# Editing a nanobody against an alphaproteobacterial transcriptional repressor

The target is a transcriptional repressor from Alphaproteobacteria, possibly a single domain of it.

Target sequence: MNLINLENASKKDLDIILNDCGWRQTKQRVVLLKTIFNGIDKHFSVNSIEQVLKDNGSFFSYTTLFENLNTLTDKGYLKRLTCDKRYFYDTNTSDHIHVFNEDENKIYDYEEYKIIHKDLPIPACLDLLKEYSLVINLKKK

Starting nanobody, numbered sequentially along the chain: EVQLVESGGGLVQTGDSLRLSCAASGSDFPFVTMAWFRQAPGKQRELVARVILETQTDYADFAKVRFTISRDTAKQTVYLQMSSLRPEDTAVYYCAVRQGGTDYWGQGTQVTVSS

All structures and binding effects described here were predicted by computation, not measured at the bench.

## Variant 1

Val32Ile + Arg98Tyr + Gly100His improved the modelled interface and became the incumbent. The starting nanobody had no reliable docking position. Now Ile32 in CDR1 rested against target Tyr77, while in CDR3, His100 lay against target Lys75 and Tyr98 hydrogen-bonded to target Thr93 and the Gly76 backbone. No single edit could be credited.

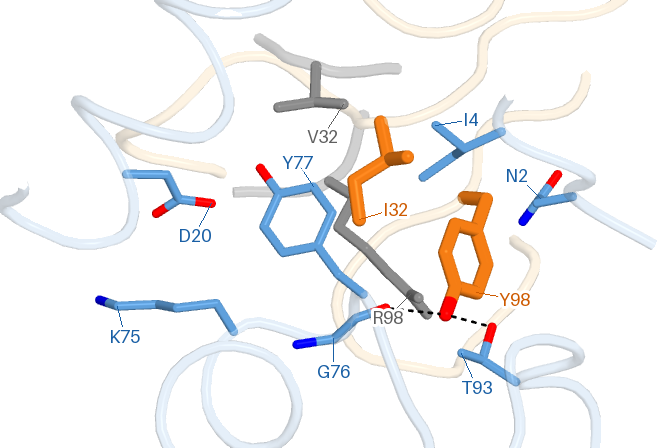
Val32Ile and Arg98Tyr near target Gly76, Tyr77 and Thr93, with old side chains gray, new ones orange and target residues blue. These views use one predicted model apiece and draw its polar contacts as dashes; a bond that most other predictions lack is treated as absent in the text.

## Variant 2

Computed binding fell sharply with Leu53Tyr + Thr55Arg + Tyr98Ile, and the binder lost its defined placement. In CDR2, Leu53 had nestled against the target's helical Asp13, Ile16 and Ile17, while Thr55 bonded to Asp13 through both backbone and side chain. Larger residues may have crowded this patch, although isoleucine also lacked Tyr98's hydrogen-bonding hydroxyl.

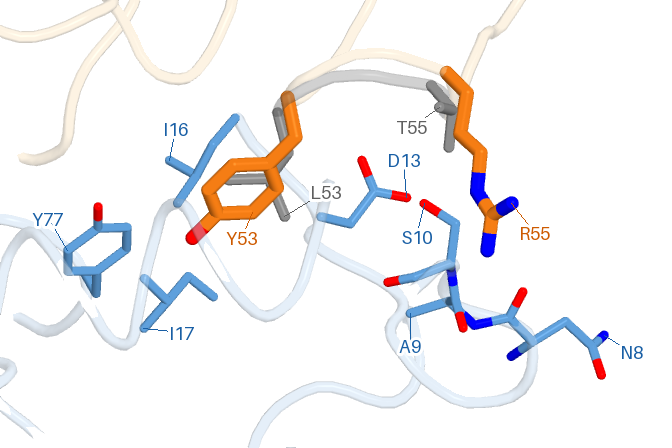
Leu53Tyr and Thr55Arg laid onto the earlier pose, near target Asp13, Ile16 and Ile17.

## Variant 3

Thr33Leu + Thr57Lys + Tyr98Arg left computed binding about level, so the incumbent stayed. Leu33 gave up threonine's hydrogen bond to target Asn2, Arg98 only grazed target Leu3, and position 57 made no lasting contact either way. Binder Phe29 and Gln56 also lost packing. The contacts did not explain why these losses cost so little.

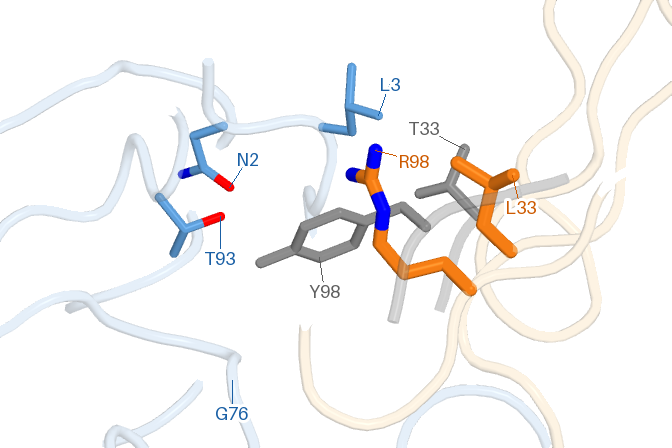
Tyr98Arg and Thr33Leu with target Asn2, Leu3, Gly76 and Thr93.

## Variant 4

Ile32Met + His100Glu + Gly101Leu was predicted to destabilize the complex severely, leaving no dependable pose. Ile32 and His100 had met target Tyr77 and Lys75, and Gly101 had skimmed target Gly76. Glutamate might have suited the lysine, but target Asp20 and Asp74 could have repelled it, and leucine may have needed more room than glycine's site offered.

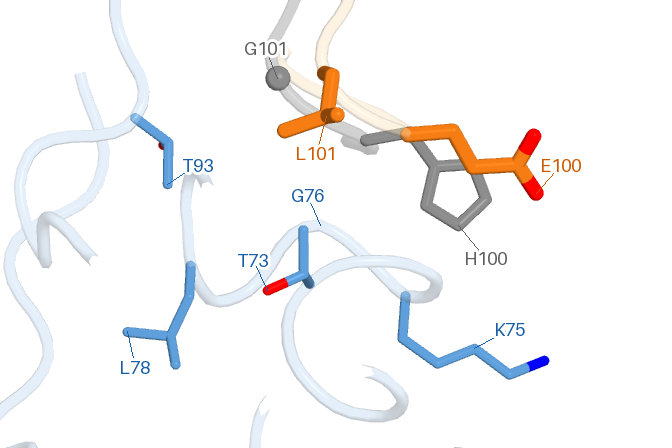
Gly101Leu and His100Glu near target Thr73, Lys75 and Gly76.

## Variant 5

Thr33Ser was predicted to boost binding and was carried forward. Serine kept the hydrogen bond to target Asn2, and neighbouring binder Ile32 gained packing against target Gly76. The hydroxyl was apparently the useful part of threonine, and dropping the methyl may have let CDR1 settle closer.

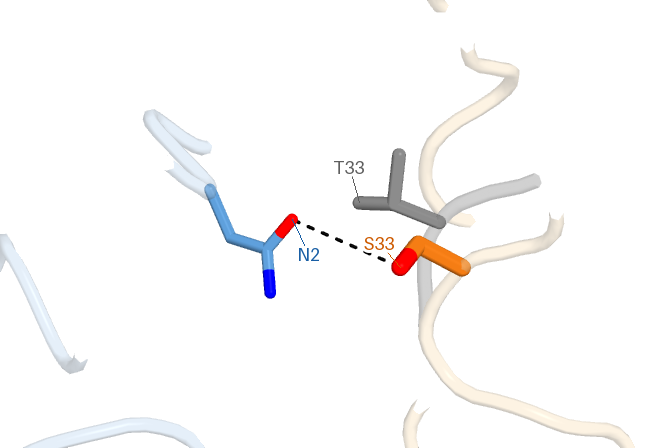
Thr33Ser beside target Asn2.

## Variant 6

With Phe29Ser + His100Arg, computed binding went up, making this the incumbent. Phe29 had leaned on target Ile16, Asn19 and Asp20, whereas serine hydrogen-bonded to Asp20, plausibly a better match for a carboxylate. His100 had by then bonded to Asp20 too. Arg100 instead reached the target's Asp74 backbone and lay along Lys75 and Gly76. Either edit could have supplied the gain.

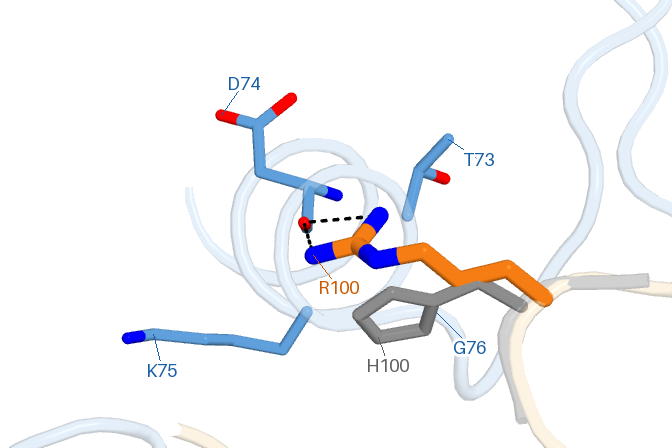
His100Arg near target Asp74, Lys75 and Gly76, with the old binder laid onto the new pose.

## Variant 7

Glu54Leu made no appreciable difference to the modelled interface and was not kept. Like glutamate, leucine lay against target Lys12 and bonded to Asp13 through its own backbone, and it added contact with Ile16. This suggested that the negative charge was dispensable, despite the nearby lysine.

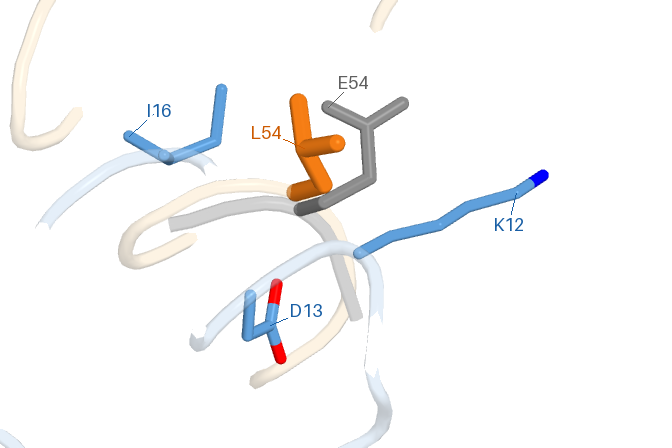
Glu54Leu with target Lys12, Asp13 and Ile16.

## Variant 8

Leu53Ala + Glu54Asp + Gly101Asp greatly diminished predicted binding, and no convincing docking remained. Alanine could hardly fill Leu53's place among target Ile4, Asp13, Ile16 and Ile17. Asp54 shortened the side chain beside target Lys12, and Asp101 put an acid where glycine had brushed target Asp95. Lost hydrophobic packing was a likely cause, though not an isolated one.

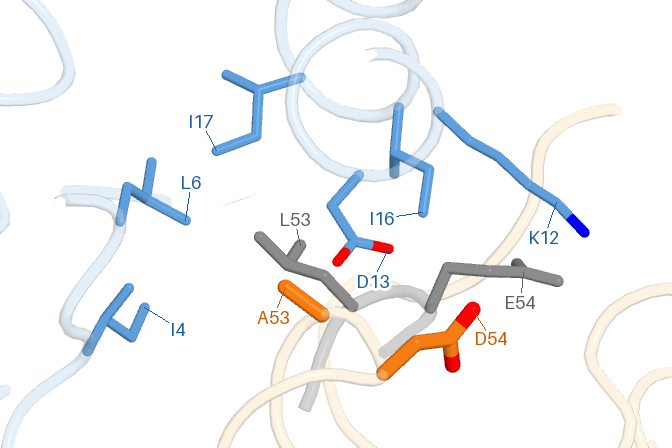
Leu53Ala and Glu54Asp near target Ile4, Lys12, Asp13, Ile16 and Ile17.

## Variant 9

The modelled interface deteriorated badly with Arg50His + Leu53Phe + Gly101His. Phe53 kept leucine's partners and added target Leu6 and Tyr77, and His101 bonded to the target's Thr73 backbone. However, His50 in CDR2 lost arginine's hydrogen bond to target Asn2, and binder Thr55 lost its packing against Asp13. The ring may have bought its wider reach by displacing the loop.

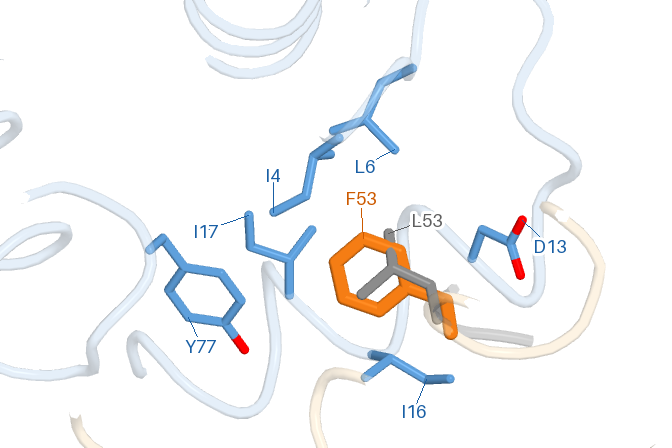
Leu53Phe among target Ile4, Leu6, Asp13, Ile16, Ile17 and Tyr77.

## Variant 10

Gln56Asn + Tyr98Arg sent computed binding steeply down. Gln56 in CDR2 had hydrogen-bonded to the backbone of target Leu3 and Asn5, which the shorter asparagine apparently could not reach. Tyr98 had touched target Asn2 and bonded to Thr93 and the Ser94 backbone, while arginine merely skimmed Ser94. Binder Arg100 also left target Lys75. Since variant 3 had tolerated Arg98, either Asn56 or the changed background probably mattered.

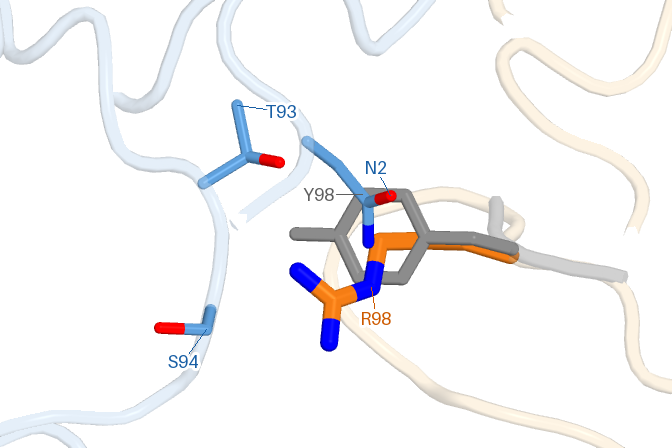
Tyr98Arg with target Asn2, Thr93 and Ser94.

## Variant 11

Ile32Glu + Leu53Ile + Arg100Tyr was predicted to weaken the complex drastically, and the nanobody found no settled position. Glu32 put a charge where isoleucine had met target Ile4 and Tyr77, probably an expensive burial. Ile53 moved the branch point of a well-surrounded side chain, and Tyr100 removed the guanidinium near the target's Asp74 backbone. Their separate costs were unresolved.

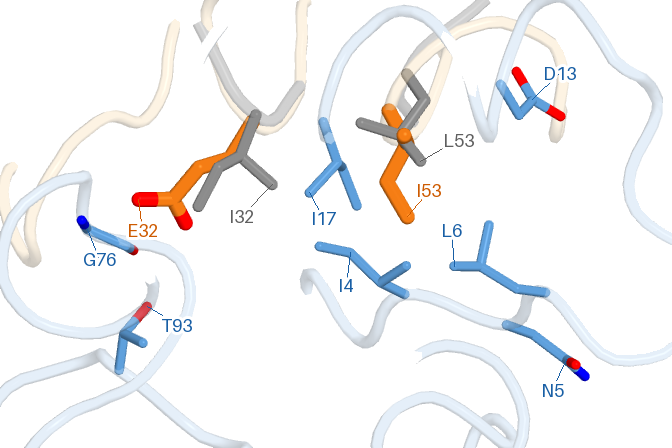
Leu53Ile and Ile32Glu laid onto the earlier pose, near target Ile4, Asp13, Ile17 and Gly76.

## Variant 12

Computed binding went down with Ser33His + Gln56Met. His33 traded the hydrogen bond to target Asn2 for contact with Ile4. Met56, having no side-chain amide, left the target's Leu3 and Asn5 backbone for Ala9 and Asp13. Binder Ile52 also lost Asn2. New contacts from Glu54 to target Asp13 and Gly101 to target Thr93 apparently did not compensate.

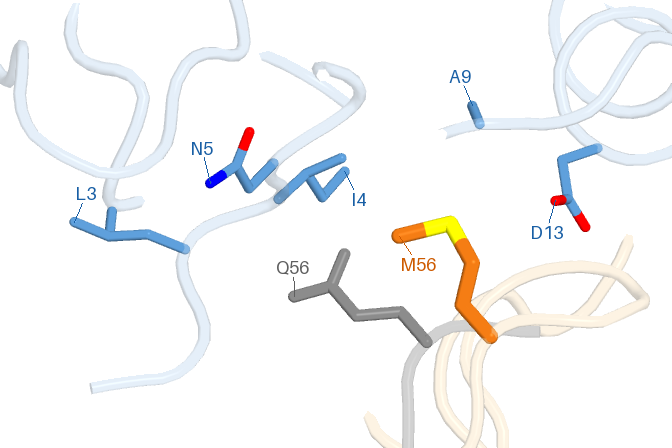
Gln56Met with target Leu3, Asn5, Ala9 and Asp13.

## Variant 13

Pro30Thr + Gln56Asp caused a large drop in predicted binding. In CDR1, Thr30 kept proline's contact with target Ile16 but lost Asp20, and may have loosened the loop. Asp56 made only glancing contact with target Asn5 and Asp13. Shorter than glutamine and unable to donate a side-chain hydrogen bond, it seemed poorly suited to the exposed backbone.

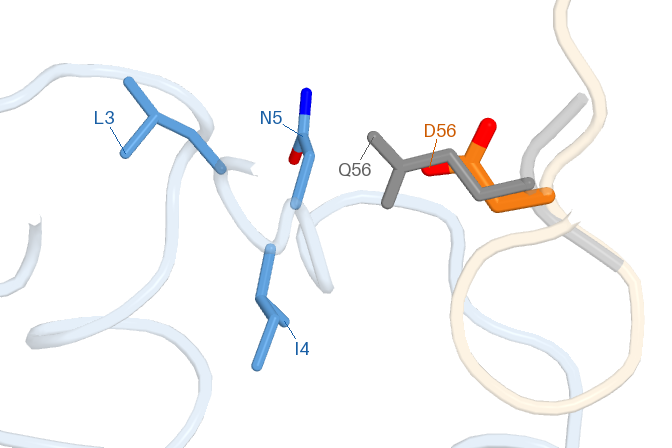
Gln56Asp beside target Leu3, Ile4 and Asn5.

## Variant 14

Under Arg50Gln + Glu54Lys, the modelled interface deteriorated so far that no pose could be trusted. Glutamine may have been too short to reproduce Arg50's bond to target Asn2, and Lys54 brought a positive charge to a site beside target Lys12. Tolerance of neutral leucine there did not guarantee tolerance of charge reversal.

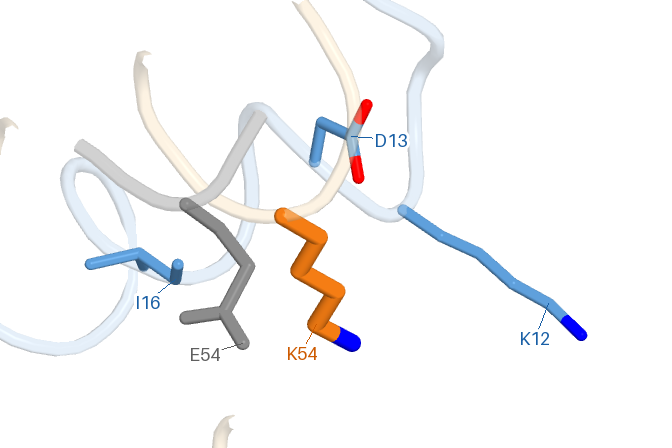
Glu54Lys near target Lys12, Asp13 and Ile16.

## Variant 15

Tyr98Glu alone was predicted to destabilize the complex strongly. Glutamate hydrogen-bonded to target Asn2, against which binder Ser33 now also packed, but the bonds to target Thr93 and Ser94 disappeared. Tyrosine's span between the target's N-terminus and that loop probably mattered in this background, and an acid near target Asp95 may have added a penalty.

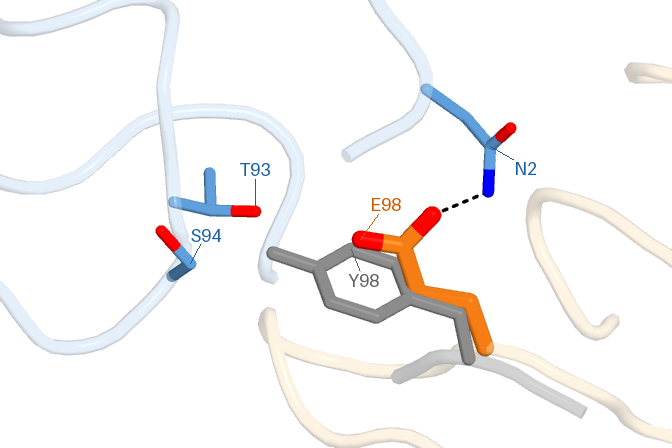
Tyr98Glu with target Asn2, Thr93 and Ser94.

## Variant 16

Ser29Asn + Arg50Pro diminished computed binding heavily and left the docking uncertain. Both edits replaced hydrogen-bonding residues: Ser29 had engaged target Asp20, and Arg50 target Asn2. Asparagine could in principle still bond, whereas proline had no donor and might have distorted the strand leading into CDR2.

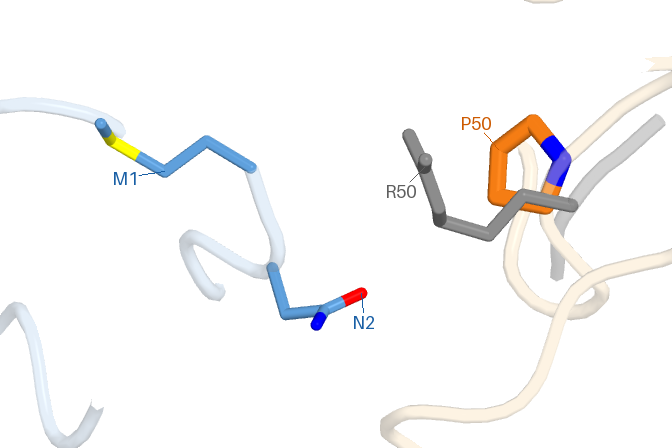
Arg50Pro laid onto the earlier pose, near target Met1 and Asn2.

## What this target wants

The best design was variant 6, carrying Phe29Ser + Val32Ile + Thr33Ser + Arg98Tyr + Gly100Arg relative to the start. Its predicted binding was far better, although confidence in the interface was only moderate.

Final sequence: EVQLVESGGGLVQTGDSLRLSCAASGSDSPFISMAWFRQAPGKQRELVARVILETQTDYADFAKVRFTISRDTAKQTVYLQMSSLRPEDTAVYYCAVYQRGTDYWGQGTQVTVSS

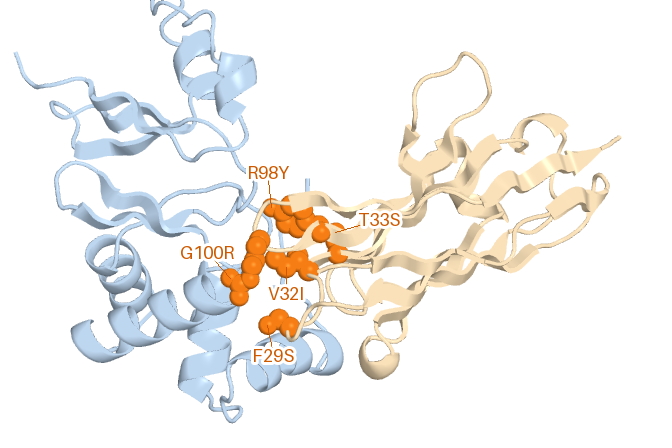
The final complex, with the target pale blue, the binder pale orange and side chains that differ from the start as orange spheres.

The predictions favored a compact hydrophobic centre, with binder Leu53 against target Ile4, Ile16 and Ile17, and Ile32 against Ile4 and Tyr77. Binder Ile52 added packing on target Asn2 and Ile4, while Pro30 and framework Thr73 covered Ile16.

Around that centre, they favored polar groups of the right reach. Small hydroxyl residues served at binder positions 29, 33 and 55, facing target Asp20, Asn2 and Asp13 respectively. Arg50 also held Asn2, Gln56 bonded to the target's N-terminal backbone, Tyr98 reached Thr93 and Ser94, and Arg100 met the Asp74 backbone. Position 54 accepted glutamate or leucine.

The clearest thing to avoid was glutamate at binder position 98. Every variant replacing Arg50, Leu53, Gln56 or Gly101 also lost predicted binding, as did those with glutamate at 32 or 100, though always alongside other edits. Overall, the predictions favored preserving the fit and the existing hydrogen bonds over adding bulk to gain contacts.